# Changes to an antibody Fv directed at an HPF/RaiA family protein

The target is an HPF/RaiA family ribosome-associated protein from Xanthomonadales.

Target sequence: MHVGIVGRGIALTQAINAYVQRKIAGALARHRNVLESVRMRLGDLNGPKGGRDKHCVLEVRARSLRPIVVREQHADLYAAIDRAAVRMDASLTRQRERRRSLRLRSIGVGRAD

Starting Fv, numbered sequentially along each chain: VH: QVQLQESGPGLVAPSQSLSITCTVSGFSLTSYDVNWVRQPPGKGLEWLGMIDFFGLTAYNSALKSRLSISKDNSKSQVFLKMNSLHTDDTARYYCAREDDRGLSYWGQGTTLTVSS VL: DIVLTQSPASLSASVGETVTITCRASGNVNGFLAWYQQKQGKSPQLLVYYASHLADGVPSRFSGSGSGTQYSLKINSLQPDDFGSYYCQHTWEDPSTFGGGTKLEIK

Structure prediction before any mutation:
């Protein structure tokens, strides 16, 4: 699985790229069979001046689901990435379970027999 | 009710600067990205740039030396500024709200004519 | 920058026909591709997002497909209201770009 990364106001180093690829592959591993694409936007509004607000927007397209977007802000970029990954896993889990329940009710599988 | 409305000068002389204001309502600029798109008469759509919910910008590569996008979240306004206008900058200018689906809401656009 | 090449640039078709418009990207856009319809004198309207999802209110005779660098918009059973211009757009990376457009005219 490859994560597309876009940086705004931040330099995308090899270390950041490697961390994102490893972290997201691990965090979303149980969803791999339905993942179609993953993109992360990283930014730092204030740069070197202070306010040091880093943000991470993680976008996932998965089969049979609407796109899921998670936004995180933190003083530390890696913490923003970590928190976005955790929330995306939880959101994917909730949406997959909701979709499965709706599909089963719609076709009556549990009631046909 | 989501709305976007562009307002600008209409007619500007070459070499001068353009300032167009996009006034939005029905949503917060801290929750959505705003894009600028132009369309010269009889031609296709050209992406100019955007300002994200966080305040960071991206620009069309060919125009970025002349473009500046900014916003005032409290006034619900997004600003497009372009320097050193050419007659080729004559176009209809749109602002559009980007969400998780794309450019879902567009203003009606405002026409800029650059003429000597 | 990723360049989007639309084909055809213009197309004449009759009501009831099925047409397909293509969008080829110079680099992988990973399904971050949208389609817009623009009728003469009007603002563009979103038809398809993330390559294959219909925007709200868009008739099911429209469908989008594709992956990687190749994307298509298909319009089944053309109606009079479908004539106009169509544009693809990618948002995979900065800068975002539009395709050159396809003008769909009544034959």
């Amino acid at each position: 699985m490859h994560v597309g990364i876009v940086g705004r106001g931040i330099a995308l180093t090899q270390a950041i790229n490697a961390y994102v690829q490893r972290k997201i592959a691990g965090a979303l591993a149980r969803h791999r069979n339905v993942l179609e694409s993953v993109r992360m936007r990283l930014g730092d509004l204030n740069g070197p001046k202070g306010g040091r607000d880093k943000h991470c927007v993680l976008e996932v397209r998965a089969r049979s689901l609407r796109p899921i977007v998670v936004r995180e802000q933190h003083a530390d970029l890696y913490a923003a990435i970590d928190r976005a990954a955790v929330r995306m896993d939880a959101s994917l889990t909730r949406q997959r379970e909701r979709r499965r329940s709706l599909r089963l009710r719609s076709i009556g599988v549990g009631r046909a027999d | 009710q989501v709305q976007l409305q562009e307002s600008g000068p209409g007619l500007v002389a070459p070499s001068q600067s353009l300032s167009i204001t996009c006034t939005v309502s029905g949503f917060s600029l801290t929750s959505y990205d705003v894009n600028w798109v132009r369309q010269p008469p009889g031609k296709g759509l050209e992406w100019l740039g955007m300002i994200d919910f966080f305040g960071l910008t991206a620009y069309n590569s060919a125009l970025k030396s002349r473009l500046s996008i900014s916003k005032d979240n409290s006034k619900s306004q997004v600003f497009l500024k372009m320097n050193s206008l050419h007659t080729d900058d004559t176009a209809r200018y749109y602002c559009a709200r980007e969400d998780d689906r794309g450019l879902s809401y567009w203003g009606q656009g405002t026409t800029l004519t650059v003429s000597s | 920058d990723i360049v989007l090449t639309q084909s055809p640039a213009s197309l004449s078709a009759s009501v009831g026909e099925t047409v397909t418009i293509t969008c080829r990207a110079s680099g992988n856009v990973n399904g971050f591709l949208a389609w817009y319809q623009q009728k003469q004198g009007k603002s563009p309207q979103l038809l398809v997002y993330y390559a294959s999802h219909l925007a709200d209110g868009v008739p099911s005779r429209f469908s989008g497909s594709g992956s990687g660098t190749q994307y298509s918009l298909k319009i089944n059973s053309l109606q009079p209201d479908d004539f106009g211009s169509y544009y693809c757009q990618h948002t995979w990376e900065d800068p975002s770009t539009f395709g050159g457009g396809t003008k769909l005219e009544i034959k």

All structures and binding outcomes described here are computed, not measured.

## Light p.Gly31Glu

Predicted binding deteriorates sharply after light p.Gly31Glu in CDR-L1. The glycine only grazes target Arg61, and with glutamate no reliable pose emerges. Although an acid might pair with that arginine, the position may need glycine's small size or backbone freedom.

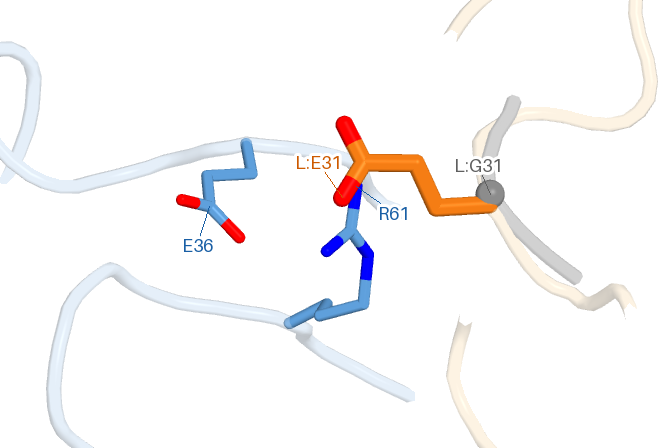
Light p.Gly31Glu overlaid on the earlier pose near target Glu36 and Arg61, with the old side chain gray, the new one orange and target residues blue. The close-ups each come from a single predicted structure, whose polar contacts are dashed; the text counts only contacts that most of the models share.

## Heavy p.Leu56Phe

Variant heavy p.Leu56Phe, modelled against the target, shows a loss in affinity. This CDR-H2 leucine rests against target Arg8, Gly43, Asp44, Leu45 and His55. Phenylalanine leaves the pose uncertain, perhaps because a rigid ring fits this surface less well than a branched chain.

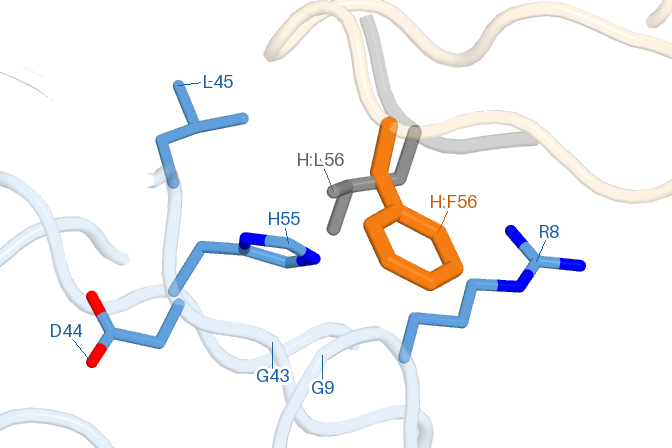
Heavy p.Leu56Phe beside target Arg8, Gly9, Gly43, Asp44, Leu45 and His55.

## Heavy p.Phe53Arg

The prediction for heavy p.Phe53Arg, in CDR-H2, is a large loss. The phenylalanine lies against target Val57 and Arg71, whereas the arginine candidate has no dependable pose. Exchanging a nonpolar ring for a positive charge beside a target arginine plausibly costs packing and adds repulsion.

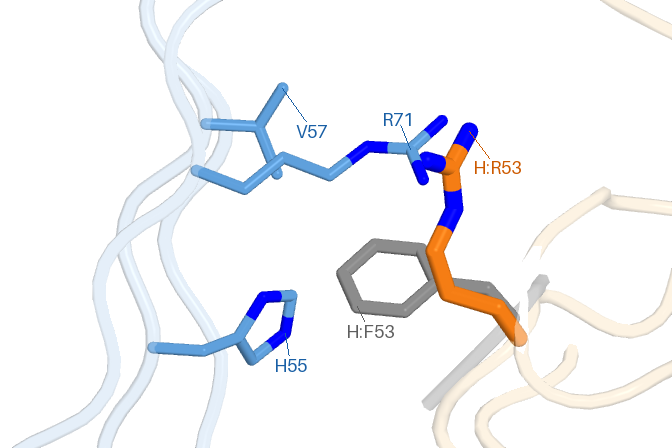
Heavy p.Phe53Arg overlaid on the earlier pose, with target His55, Val57 and Arg71.

## Heavy p.Phe54Trp

The computed consequence of heavy p.Phe54Trp for complex formation is a large loss. Phe54, in CDR-H2, contacts target Leu45, Asp53, His55 and Gln73. With tryptophan the binder cannot be placed confidently, suggesting that the site cannot take the larger indole.

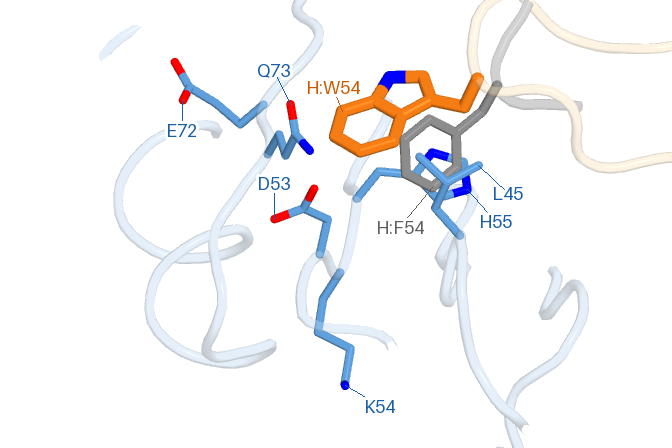
Heavy p.Phe54Trp among target Leu45, Asp53, Lys54, His55, Glu72 and Gln73.

## Light p.His53Trp

Under light p.His53Trp, predicted affinity goes up greatly. The CDR-L2 histidine hardly reaches target Leu65, but tryptophan spreads across Leu65, Arg66 and Pro67, probably burying more of this partly nonpolar loop. Light Asn30 and Phe32 also gain contacts with target Arg61, and heavy Phe53 with target His55, while light Tyr49 leaves target Pro67. This candidate becomes the working design.

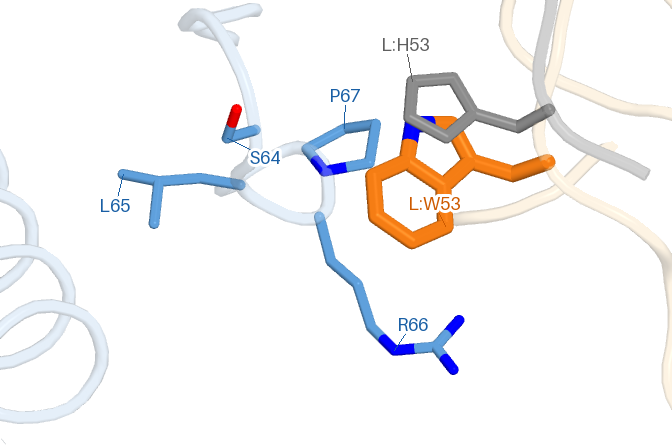
Light p.His53Trp at target Ser64, Leu65, Arg66 and Pro67.

## Light p.Phe32Tyr

Modelled binding deteriorates severely after light p.Phe32Tyr. The CDR-L1 phenylalanine sits against target Arg39, Glu59 and Arg61, and tyrosine yields no trustworthy pose. The only addition is a hydroxyl, which may lack room or be buried without a partner.

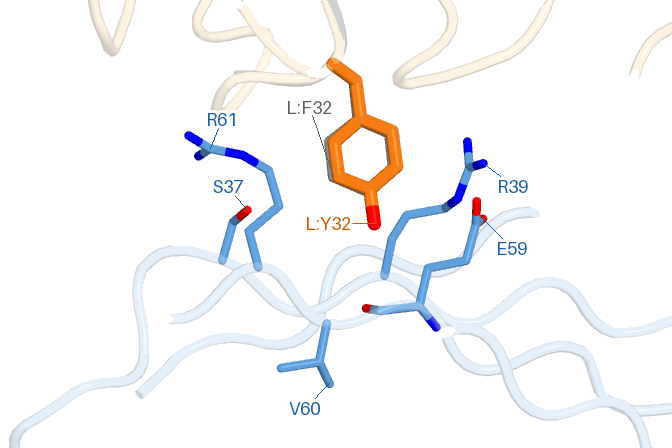
Light p.Phe32Tyr overlaid on the earlier pose, with target Ser37, Arg39, Glu59, Val60 and Arg61.

## Light p.Trp53Phe

Variant light p.Trp53Phe shows a predicted loss in affinity. Phenylalanine keeps the contacts with target Leu65 and Arg66 but gives up Pro67, while heavy Leu56 gains one with target His55. The indole's breadth, beyond aromatic character alone, seems to matter, and tryptophan stays.

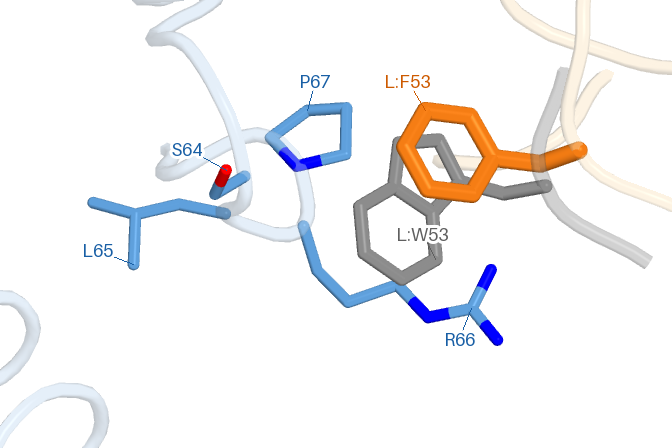
Light p.Trp53Phe next to target Ser64, Leu65, Arg66 and Pro67.

## Heavy p.Asp52Glu

The prediction for heavy p.Asp52Glu is a gain. In the working design, this CDR-H2 aspartate only brushes target Arg8 and His55. Glutamate packs against target Arg8, forms salt bridges with Arg8 and Arg41, and hydrogen bonds to His55. The extra methylene apparently brings the same charge within reach of both arginines. Heavy Asp100 also gains a salt bridge with target Arg71, though heavy Phe53 loses target His55. The change is carried forward.

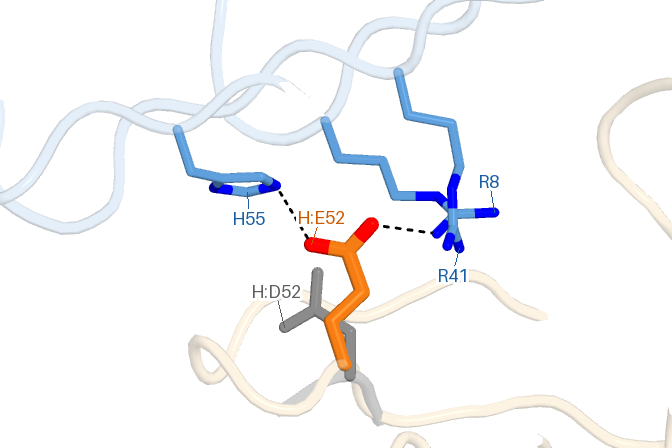
Heavy p.Asp52Glu with target Arg8, Arg41 and His55.

## Heavy p.Asp100Phe and light p.Phe32Trp

Together, heavy p.Asp100Phe and light p.Phe32Trp bring a large computed loss in complex formation. Asp100, in CDR-H3, contacts target Val69 and pairs with Arg71, whereas phenylalanine merely skims target Pro67. Light Trp32 keeps target Arg39 and Glu59 and adds a hydrogen bond to Ser37, but loses Arg61. Light Asn30 and Tyr50 also lose hydrogen bonds. The missing salt bridge and the bulkier ring could each contribute.

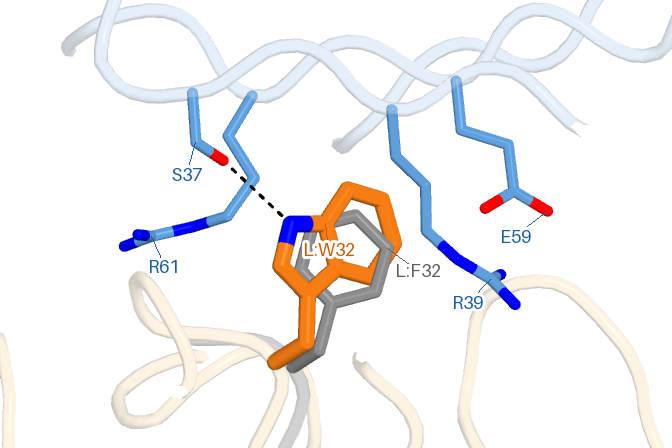
Light p.Phe32Trp with target Ser37, Arg39, Glu59 and Arg61.

## Light p.Tyr50Trp

Under light p.Tyr50Trp, expected affinity goes down. The CDR-L2 tyrosine hydrogen bonds to target Glu59 and lies against Arg61 and Pro67. Tryptophan covers all three plus Val60 and Val69, trading the Glu59 bond for a backbone hydrogen bond with Arg61. Light Asn30 and Phe32, however, both lose target Arg61, so the wider footprint may come at its neighbours' expense.

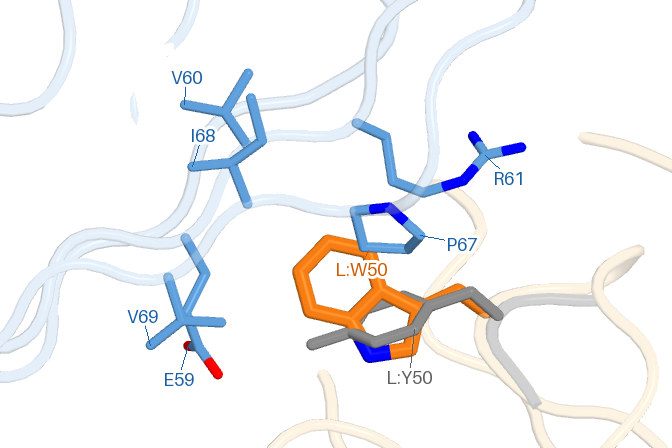
Light p.Tyr50Trp beside target Glu59, Val60, Arg61, Pro67, Ile68 and Val69.

## Light p.Gly31Tyr

Predicted binding deteriorates markedly after light p.Gly31Tyr. Where glycine lightly meets target Arg61, tyrosine finds no lasting contact, and the pose shifts. Heavy Asp100 loses its salt bridge with target Arg71, and light Asn30 and Phe32 part from target Arg61. Since glutamate also fares poorly here, the loop probably depends on glycine itself.

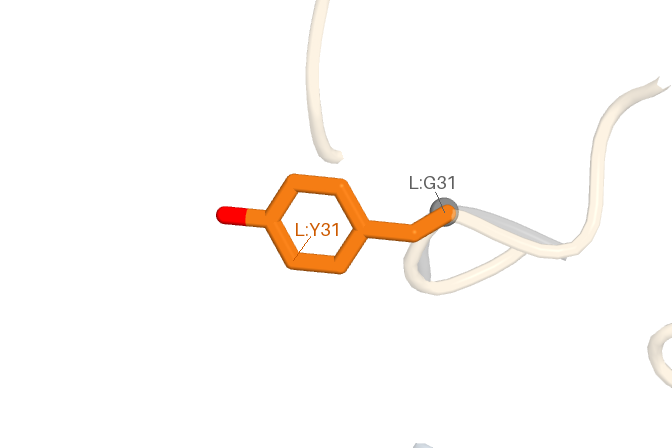
Light p.Gly31Tyr with the old binder overlaid on the new pose and no target residue near enough to draw.

## Heavy p.Asp33Tyr and light p.Phe32Trp

The variant combining heavy p.Asp33Tyr and light p.Phe32Trp shows a large modelled loss in affinity, with no credible pose. It removes the CDR-H1 acid that pairs with target Arg41 and enlarges the ring resting on target Arg39, Glu59 and Arg61. Either could be responsible, since neither is tested alone.

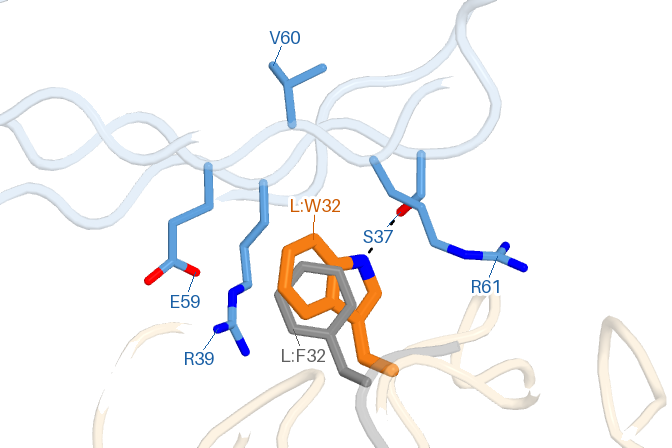
Light p.Phe32Trp near target Ser37, Arg39, Glu59, Val60 and Arg61.

## Heavy p.Thr57Tyr and light p.Asp94Ser

The prediction for heavy p.Thr57Tyr with light p.Asp94Ser is a large loss. Beforehand, Thr57 in CDR-H2 grazes target Arg8, and Asp94 in CDR-L3 forms a salt bridge with it. The candidate adopts a different pose, with the tyrosine just reaching target Arg52 and the serine target Gln73. Losing the charge pair may release the original arrangement, although the tyrosine could share responsibility.

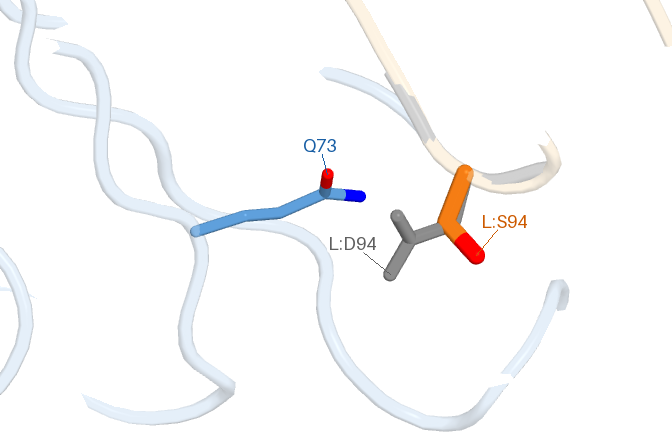
Light p.Asp94Ser near target Gln73, with the old binder overlaid on the new pose.

## Heavy p.Asp33Thr and heavy p.Gly55Arg

For complex formation, heavy p.Asp33Thr with heavy p.Gly55Arg means a large predicted loss, and the pose is unresolved. Threonine cannot replace the salt bridge to target Arg41. Arginine adds bulk and positive charge to CDR-H2, where glycine scarcely meets target Leu45. Both are plausible causes, and their effects cannot be separated.

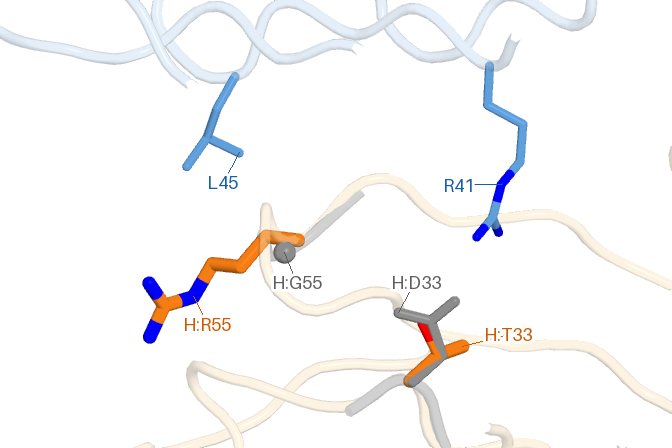
Heavy p.Asp33Thr and p.Gly55Arg overlaid on the earlier pose, with target Arg41 and Leu45.

## Light p.Tyr50His and light p.Ser52Asn

Under light p.Tyr50His and light p.Ser52Asn, both in CDR-L2, computed affinity goes up. Histidine retains the packing against target Arg61 and Pro67 and exchanges tyrosine's Glu59 hydrogen bond for a backbone one with Arg61. Asparagine brushes target Arg61, where serine has no persistent contact. Elsewhere, heavy Glu52 loses its hydrogen bond to target His55, heavy Phe54 leaves target Gln73, and light Asn30 releases target Arg61. These contacts do not clearly explain the gain, and neither change can be credited alone. Both enter the working design.

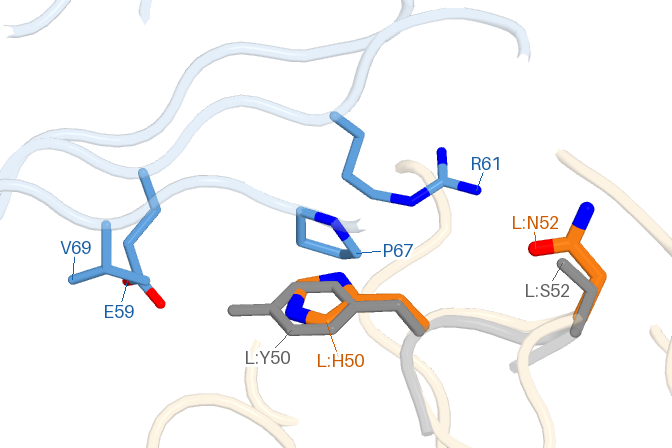
Light p.Tyr50His and p.Ser52Asn with target Glu59, Arg61, Pro67 and Val69.

## Light p.Trp92Ala

Predicted binding deteriorates steeply after light p.Trp92Ala. This CDR-L3 tryptophan covers target Gly4, Val38 and Arg39 and makes a backbone hydrogen bond with Arg39. Alanine only glances off target Val6 and Arg39, and heavy Glu52 loses its salt bridge with target Arg41. New hydrogen bonds from heavy Ser31 and light His50 apparently cannot compensate for the indole's cover of the target's strands.

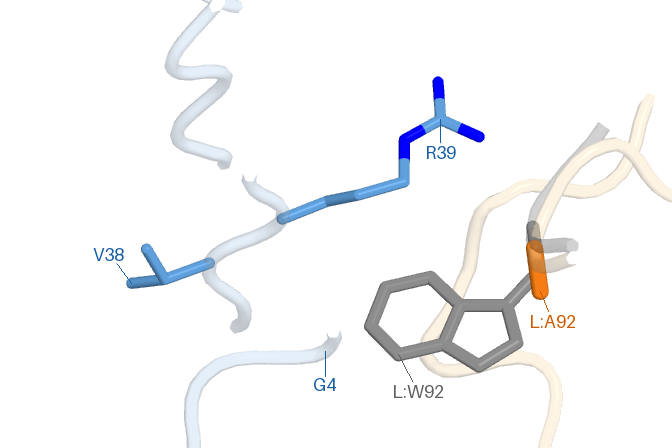
Light p.Trp92Ala beside target Gly4, Val38 and Arg39.

## The resulting design

The best design carries heavy p.Asp52Glu and light p.Tyr50His, p.Ser52Asn and p.His53Trp. It is predicted to bind far better than the starting Fv, and its interface is modelled with confidence.

Final sequence: VH: QVQLQESGPGLVAPSQSLSITCTVSGFSLTSYDVNWVRQPPGKGLEWLGMIEFFGLTAYNSALKSRLSISKDNSKSQVFLKMNSLHTDDTARYYCAREDDRGLSYWGQGTTLTVSS VL: DIVLTQSPASLSASVGETVTITCRASGNVNGFLAWYQQKQGKSPQLLVYHANWLADGVPSRFSGSGSGTQYSLKINSLQPDDFGSYYCQHTWEDPSTFGGGTKLEIK

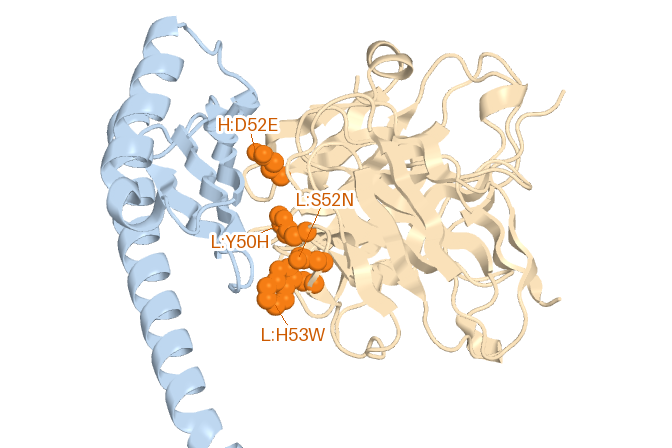
The final complex, with the target pale blue, the binder pale orange and side chains that differ from the start as orange spheres.

## What the target asks of a binder

The predictions favor acids facing the target's arginines: heavy Glu52 and light Asp94 at Arg8, heavy Glu52 and Asp33 at Arg41, and heavy Asp100 at Arg71. Only heavy position 52 is tested alone, and there the longer glutamate is preferred. Every candidate that removes one of the other acids fares much worse, though each carries a second change.

They also favor nonpolar side chains of particular sizes. Tryptophan suits light 53, over the target's Ser64 to Pro67 loop, and light 92, over target Gly4, Val38 and Arg39. Phenylalanine suits light 32 and heavy 53 and 54, and leucine suits heavy 56. Histidine at light 50, beside target Arg61 and Pro67, is favored in combination with asparagine at light 52.

The predictions argue against replacing light Gly31, placing a positive charge at heavy 53, shrinking either light-chain tryptophan at 53 or 92, or enlarging light 32, light 50, heavy 54 or heavy 56. Added size is rewarded at light 53 and heavy 52, where the earlier residue falls just short of the target, and tends to be penalized where packing is already established.